Target, CinA protein: MISKKKITISVAESCTGGLLGAAITSVPGSSEYFFGGVVTYSNDSKENILKVQKSSMMMNGAVSKETAESMASGVRELFGTDIAISITGIAGPGGGTDVKPVGLVWMGVSTKDGNFAKKFNFKGNRDKIRSSAVDSALRLLIETINDLG

Starting antibody Fv: VH: DVQLQESGPSLVKPSQTLSLTCSVTGDSITSDYWSWIRKFPGNRLEYMGYVNYEGRTIYNPSLKSRISITRDTSKNQYYLDLNSVTTEDTATYYCANDDTGYWGQGTLVTVSA VL: DIVLTQSPATLSVTPGNSVSLSCRASQSIILFLHWYQQKSHESPRLLIKFLSTRASGIPSRFSGSGSGTDFTLSINSVETEDFGMYFCQQIFSRNDTFGGGTKLEIK

The predicted pose of the binder on its target:
Amino acid sequence: MISKKKITISVAESCTGGLLGAAITSVPGSSEYFFGGVVTYSNDSKENILKVQKSSMMMNGAVSKETAESMASGVRELFGTDIAISITGIAGPGGGTDVKPVGLVWMGVSTKDGNFAKKFNFKGNRDKIRSSAVDSALRLLIETINDLG
Amino acid sequence: DVQLQESGPSLVKPSQTLSLTCSVTGDSITSDYWSWIRKFPGNRLEYMGYVNYEGRTIYNPSLKSRISITRDTSKNQYYLDLNSVTTEDTATYYCANDDTGYWGQGTLVTVSA
Amino acid sequence: DIVLTQSPATLSVTPGNSVSLSCRASQSIILFLHWYQQKSHESPRLLIKFLSTRASGIPSRFSGSGSGTDFTLSINSVETEDFGMYFCQQIFSRNDTFGGGTKLEIK
């Protein structure tokens, strides 16, 4: 049984492609607290599955504070969990711009207290950026759990 | 590649403040978690605390009244201050990067009159 | 505080054989456990992060597993460079703690 924290979690992934969910489910018994997640790799899937507004993504981009928060809120509602973490970013090697470079990752958090997002700028190749994003998401998750407790 | 180097005095008198510097190269201390850990005689490790990418700190509760971790992002350094030391604070002190899992080489600090 | 109990305190092994090192947490820490190796006169080095993920550059003979309170570091076919101290660390609580260590030595 998870410690004294009876908290449920869900995830929404884009650039990490399911790696966060895989890390969480590597623990036997994780189904007691991990309700599931989605990989919304395209903008259409973010809209259709997580109800991220298309107009917001057109204005702010898929890799943005607003999109990360909407993804987290959407998946939290979809699975009915206490906490949701979302990841959207540019893992490279292409897809970056001067304003939004390769390695830019936004992570959204949704709880009963509201939504927020954190910005990260990871270095390295595609694999390193993706693995660093998973590590940071796990730390953000435990920080969020501890802040609620 | 990330490298960490501890610097500071090797001898501190009881009741004084132990102050150490961690100099970081190869990455910015504004990205990740940067910690202090110490190893006592007899191989016991104690996690002292960290400063994260936003400057938020978390301290070991057993040290909370005596410990301060700060940073200077312009120098890419972070610091340990441990107040009111006793001989029981004699240890090898390490700075470490949590993401890469690399530690500095460590610096032995002896607390003695 | 979360107490990590490592066992055995010392484990003697002939190179080429496989071993398992135990770390038990006083409460569930989910996947928030790291494993470190420290050789004589060296700094600790991260081996396994978040229960089972090998750190960069760590050979595949090292693996981690566990169930939230009972964790195992496995070393398949121990090599001579593997001898030294092994520590587990929990990062679940704000007060991170380490286990007391297991010394891996040549038989």

The site centred on a helical stretch of CinA, where hydrophobic L138 and I142 lay among D135, R139, E143, N146 and D147. The heavy chain (HC) also reached K118 and F120, and the light chain (LC) reached I2, V27 and Y33. Antibody residues are marked HC or LC, and unmarked residues belong to the target. Numbering is sequential along each chain. All structures and effects came from computation, not from experiment. Each mutant was built on and compared with the best design so far, the incumbent.

Mutant 1 combined HC Y50W, LC I30S and LC L51F. HC Y50 had grazed E143, LC I30 had packed against I2 and Y33, and LC L51 had just reached S26 and V27. Predicted binding was stronger, and this became the incumbent. HC W50 and LC F51 now rested against those neighbours, while LC S30 hydrogen-bonded to Y33. The larger side chains probably filled loose space.

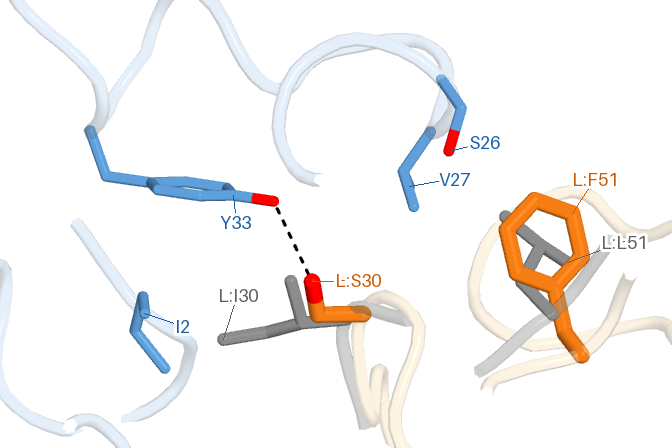
LC I30S and LC L51F, with old side chains gray, new ones orange and target I2, S26, V27 and Y33 blue. Here and below, any dashes link polar atoms that lie close in one sampled model; a bond that most other predictions lack is treated as absent in the text.

Mutant 2 paired HC Y33Q with LC F32Y. HC Y33 had lain against R139 and hydrogen-bonded to E143, and LC F32 had covered L138 and I142. The pair strengthened predicted binding and was kept. LC Y32 retained the packing and added a hydrogen bond to the L138 backbone. That may have outweighed the losses: HC Q33 made no steady contact, and HC D98 traded its R139 salt bridge for a backbone hydrogen bond.

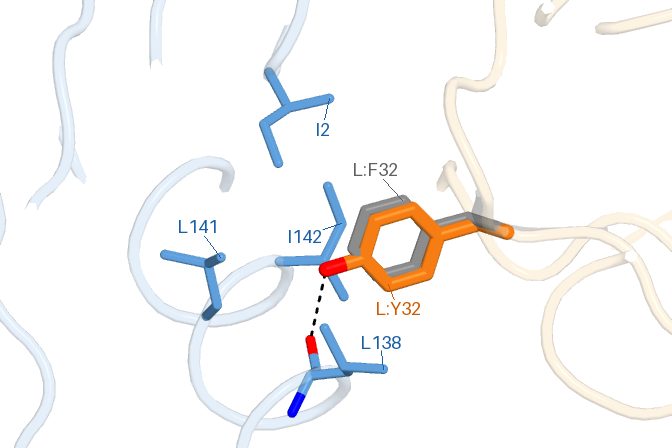
LC F32Y beside target I2, L138, L141 and I142.

Mutant 3 carried HC R56K, LC S30L and LC R94D. HC R56 had sat near the like-charged K118, LC S30 had bonded to Y33, and LC R94 had touched N146 and salt-bridged D147. Predicted binding was weaker, so the incumbent stayed. LC L30 packed against I2 and Y33, but HC K56 found no partner and LC D94 only brushed N146. Replacing a salt bridge with an acid near D147 was the likely cost.

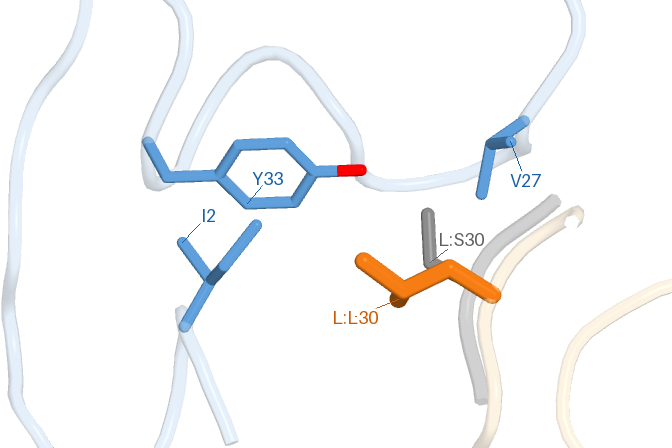
LC S30L beside target I2, V27 and Y33.

Mutant 4 introduced HC W50Y, HC N52R, HC Y53W and LC S30L. Beforehand, HC W50 had only skimmed E143, HC N52 had lacked a partner, HC Y53 had leaned on F120, and LC S30 had bonded to Y33. Modelled binding grew stronger, and all four were carried forward. HC R52 bridged E143 and D147, HC Y50 hydrogen-bonded to E143, HC W53 covered K118 and L140, and LC L30 met I2 and Y33. Matching the acidic patch plausibly helped, though no substitution was tested alone.

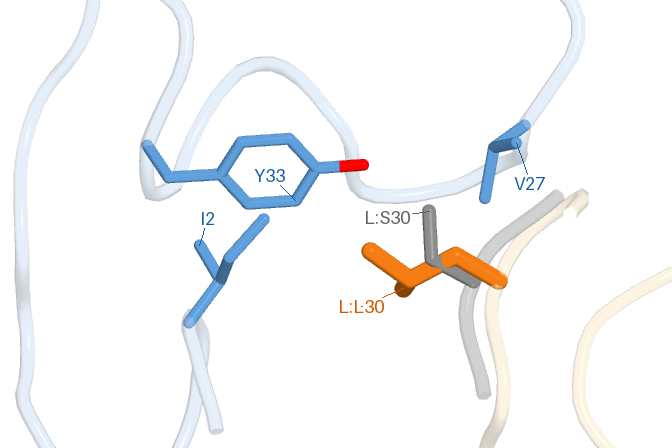
LC S30L with target I2, V27 and Y33.

Mutant 5 made LC Y32I, at the ring contacting L138 and I142, and LC S93Q, at the edge of N146. Binding was predicted to be far weaker, and both were dropped. LC I32 touched only I142, LC Q93 remained peripheral, and LC F92 lost its backbone hydrogen bond to N146. A short, branched side chain apparently could not span the surface the ring had covered.

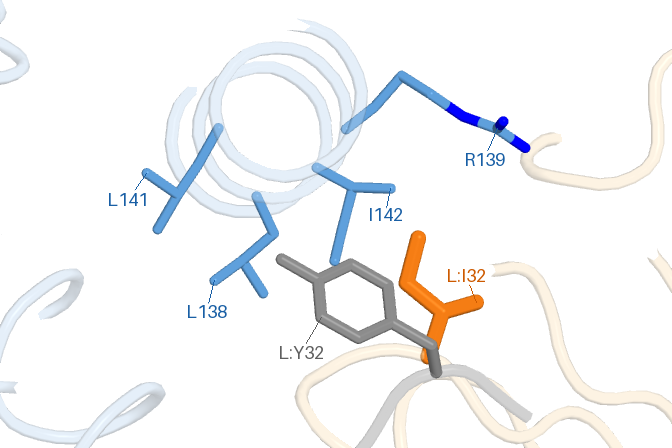
LC Y32I beside target L138, R139, L141 and I142.

Mutant 6 combined HC R52N, HC I58Y and LC Y32F. HC R52 had paired with E143 and D147, HC I58 had made no steady contact, and LC Y32 had bonded to the L138 backbone. The result was weaker predicted binding. Neither new HC residue engaged the target, and LC F32 kept only the packing. The missing salt bridges and hydrogen bond offered a likely explanation.

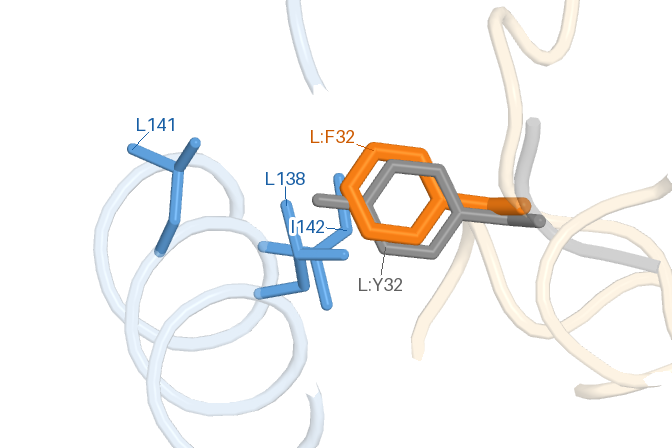
LC Y32F beside target L138, L141 and I142.

Mutant 7 carried HC R56S, LC L30D, LC F51Y and LC R94S. Both arginines had bridged D147, with LC R94 also reaching E143. LC L30 had contacted I2 and Y33, and LC F51 had rested on S26. Predicted binding was far weaker. The antibody could not be placed reliably, so its new contacts were unknown. Removing two positive charges from the acidic patch and putting an acid against nonpolar surface may both have hurt.

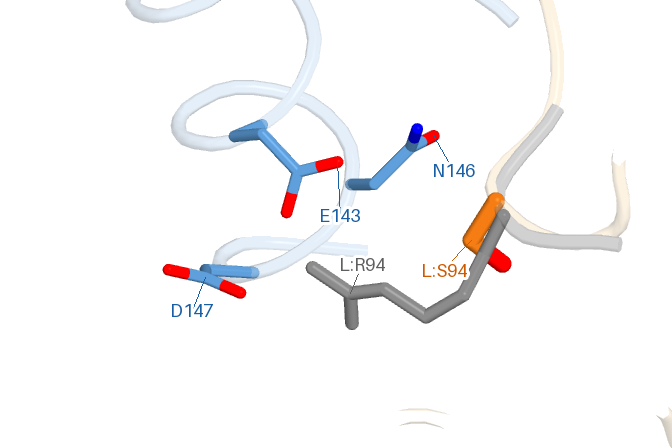
LC R94S, laid onto the incumbent's pose, near target E143, N146 and D147.

Mutant 8 joined HC Q33R to LC R94D. HC Q33 had grazed R139 and E143, while LC R94 had bridged E143 and D147. Predicted binding hardly changed, and the incumbent stayed. HC R33 packed against R139 despite their like charges, and LC D94 lost both bridges. The contacts did not explain why this cost so little.

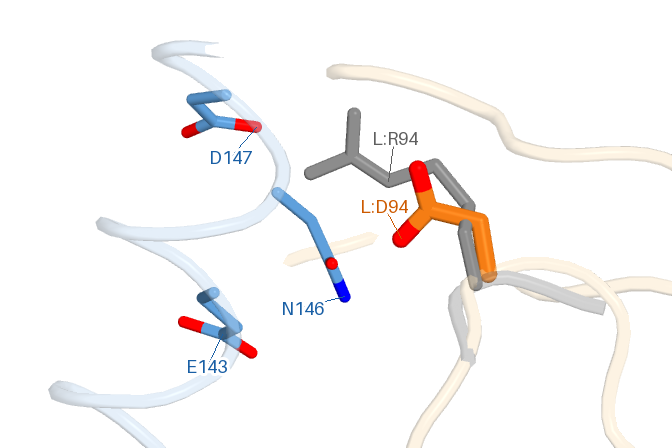
LC R94D near target E143, N146 and D147.

Mutant 9 made HC R56N, at a salt bridge to D147, and LC Y32M, at the ring over L138 and I142. Computed binding came out far weaker. HC N56 lost the bridge. LC M32 still touched both hydrophobic residues but lacked the backbone hydrogen bond. Either loss, or exchanging a rigid ring for a flexible chain, could have contributed.

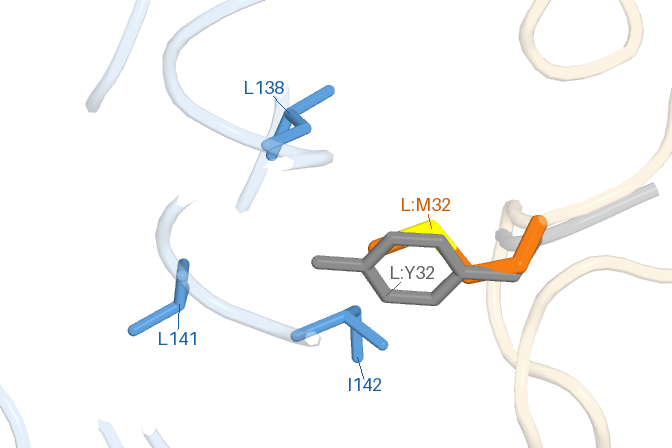
LC Y32M beside target L138, L141 and I142.

Mutant 10 combined HC D99Q, LC L30K and LC Y32W. The old residues had, respectively, salt-bridged R139, touched I2 and Y33, and engaged L138 and I142. Predicted binding was about the same, so none was kept. HC Q99 lay against R139, which gained a bridge from HC D32, and LC K30 still met Y33. LC W32 preserved the L138 backbone bond while covering L141 and I142, suggesting that another aromatic hydrogen-bond donor could serve.

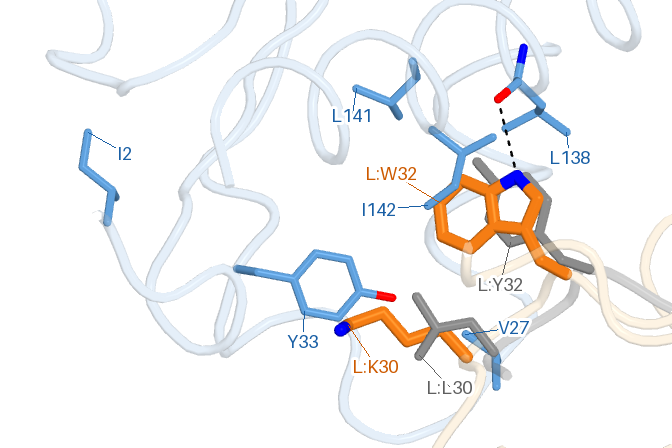
LC Y32W and LC L30K with target I2, V27, Y33, L138, L141 and I142.

Mutant 11 paired HC R52H with LC F92T. HC R52 had bridged E143 and D147, and LC F92 had covered I142 and made a backbone hydrogen bond to N146. These substitutions weakened predicted binding. HC H52 managed only a hydrogen bond to E143, while LC T92 kept the N146 bond but contacted M1 rather than I142. Histidine, shorter and mostly neutral, probably matched the acids less well, and the lost packing may have added to the cost.

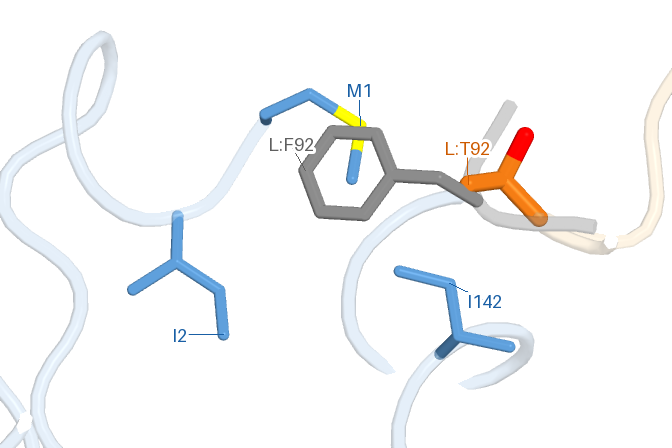
LC F92T beside target M1, I2 and I142.

Mutant 12 made HC Q33W, at the fringe of R139 and E143, and LC Y32F, at the hydrogen bond to L138. Modelled binding stayed about level, leaving the incumbent in place. HC W33 packed against F120, R139, L140 and E143 and hydrogen-bonded to E143. Those gains may have been offset, since LC F32 lost the backbone bond and HC R52 let go of D147.

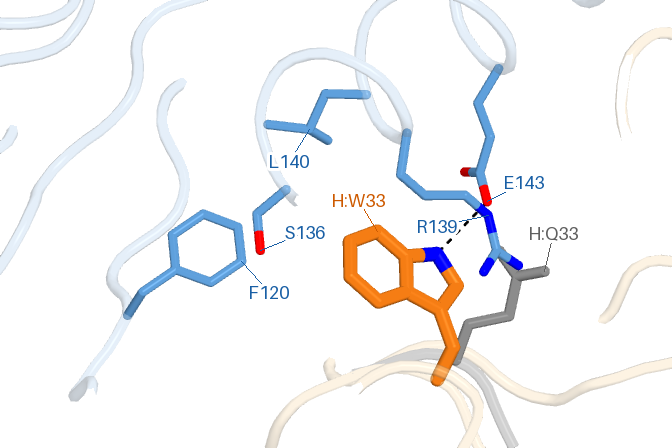
HC Q33W among target F120, S136, R139, L140 and E143.

Mutant 13 carried HC R56K and LC N95P. HC R56 had bridged D147, whereas LC N95 had made no steady contact. Binding was predicted to be stronger, and this mutant became the incumbent. HC K56 kept the bridge and LC P95 stayed off the target, so the contacts did not explain the gain. Proline might have stiffened its loop.

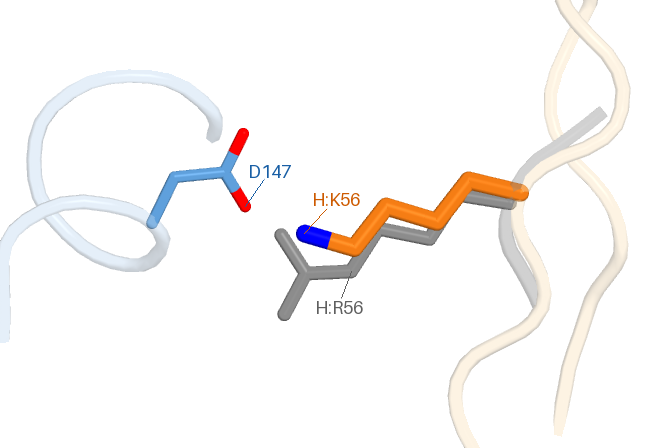
HC R56K beside target D147.

Mutant 14 combined HC G26Q, HC R52K, LC Q27W and LC F50W. HC G26 had brushed K123, HC R52 had bridged E143 and D147, LC Q27 had grazed M1 and K4, and LC F50 had covered D135 and L138. With predicted binding essentially unchanged, the incumbent remained. HC Q26 stayed marginal, LC W27 packed against K4, and LC W50 added a hydrogen bond to D135. HC K52 held both bridges, suggesting that either long, positive side chain suited this position.

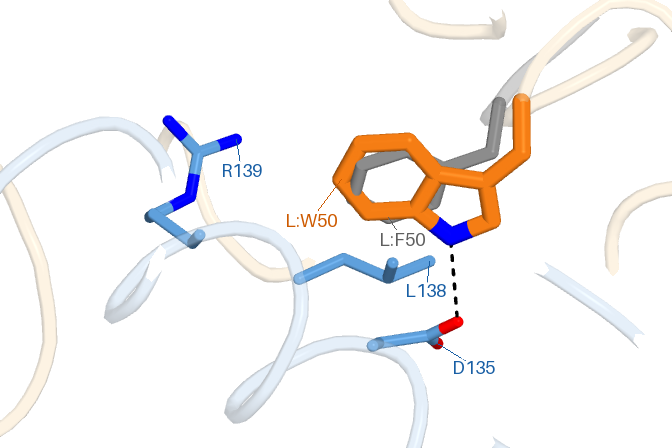
LC F50W beside target D135, L138 and R139.

Mutant 15 introduced HC S31R, HC W53Y and LC R94S. HC S31 had skimmed K118, HC W53 had covered K118 and L140, and LC R94 had engaged E143, N146 and D147. Far weaker binding was predicted. HC R31 and LC S94 made no steady contact. HC Y53 kept K118, lost L140 and bonded to E143, which HC Y50 released. Reduced packing and lost charge pairing probably shared the blame.

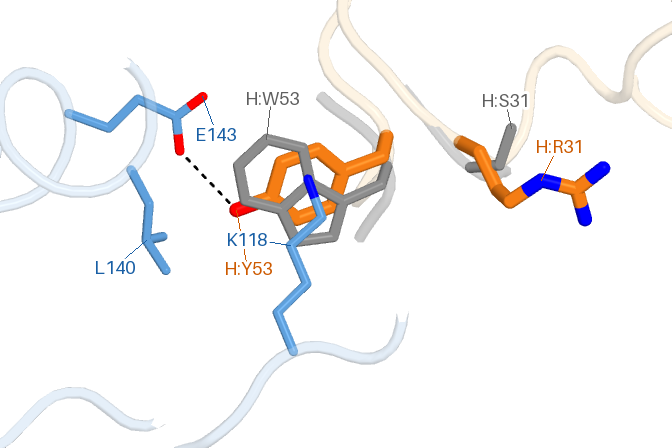
HC W53Y and HC S31R with target K118, L140 and E143.

The best design was mutant 13, with a confidently modelled interface and far stronger predicted binding than the start. It carried HC Y33Q, HC N52R, HC Y53W, HC R56K, LC I30L, LC F32Y, LC L51F and LC N95P.

Final sequence: VH: DVQLQESGPSLVKPSQTLSLTCSVTGDSITSDQWSWIRKFPGNRLEYMGYVRWEGKTIYNPSLKSRISITRDTSKNQYYLDLNSVTTEDTATYYCANDDTGYWGQGTLVTVSA VL: DIVLTQSPATLSVTPGNSVSLSCRASQSILLYLHWYQQKSHESPRLLIKFFSTRASGIPSRFSGSGSGTDFTLSINSVETEDFGMYFCQQIFSRPDTFGGGTKLEIK

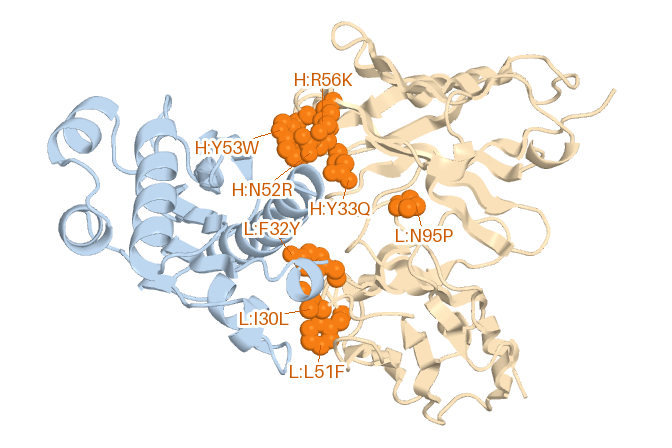
The final complex, with CinA pale blue, the antibody pale orange and side chains that differ from the start as orange spheres.

The predictions favored hydrophobic cover for L138 and I142 from LC L31, LC Y32, LC F50 and LC F92, preferably with an aromatic at LC 32 able to hydrogen-bond to the L138 backbone. For acidic E143 and D147, they favored long, positive side chains at HC 52, HC 56 and LC 94, supported by HC Y50. Around these, HC W53 covered K118 and L140, LC K49 paired with D135, HC D98 bonded to R139, and LC L30 and LC F51 met Y33 and S26.

They disfavored nonaromatic residues at LC 32 and shorter, neutral replacements for the positive side chains. Losing LC R94 accompanied weaker predicted binding in all but one case, and extra contacts did not guarantee a gain. Because substitutions always came in groups, each single-position preference remained an inference.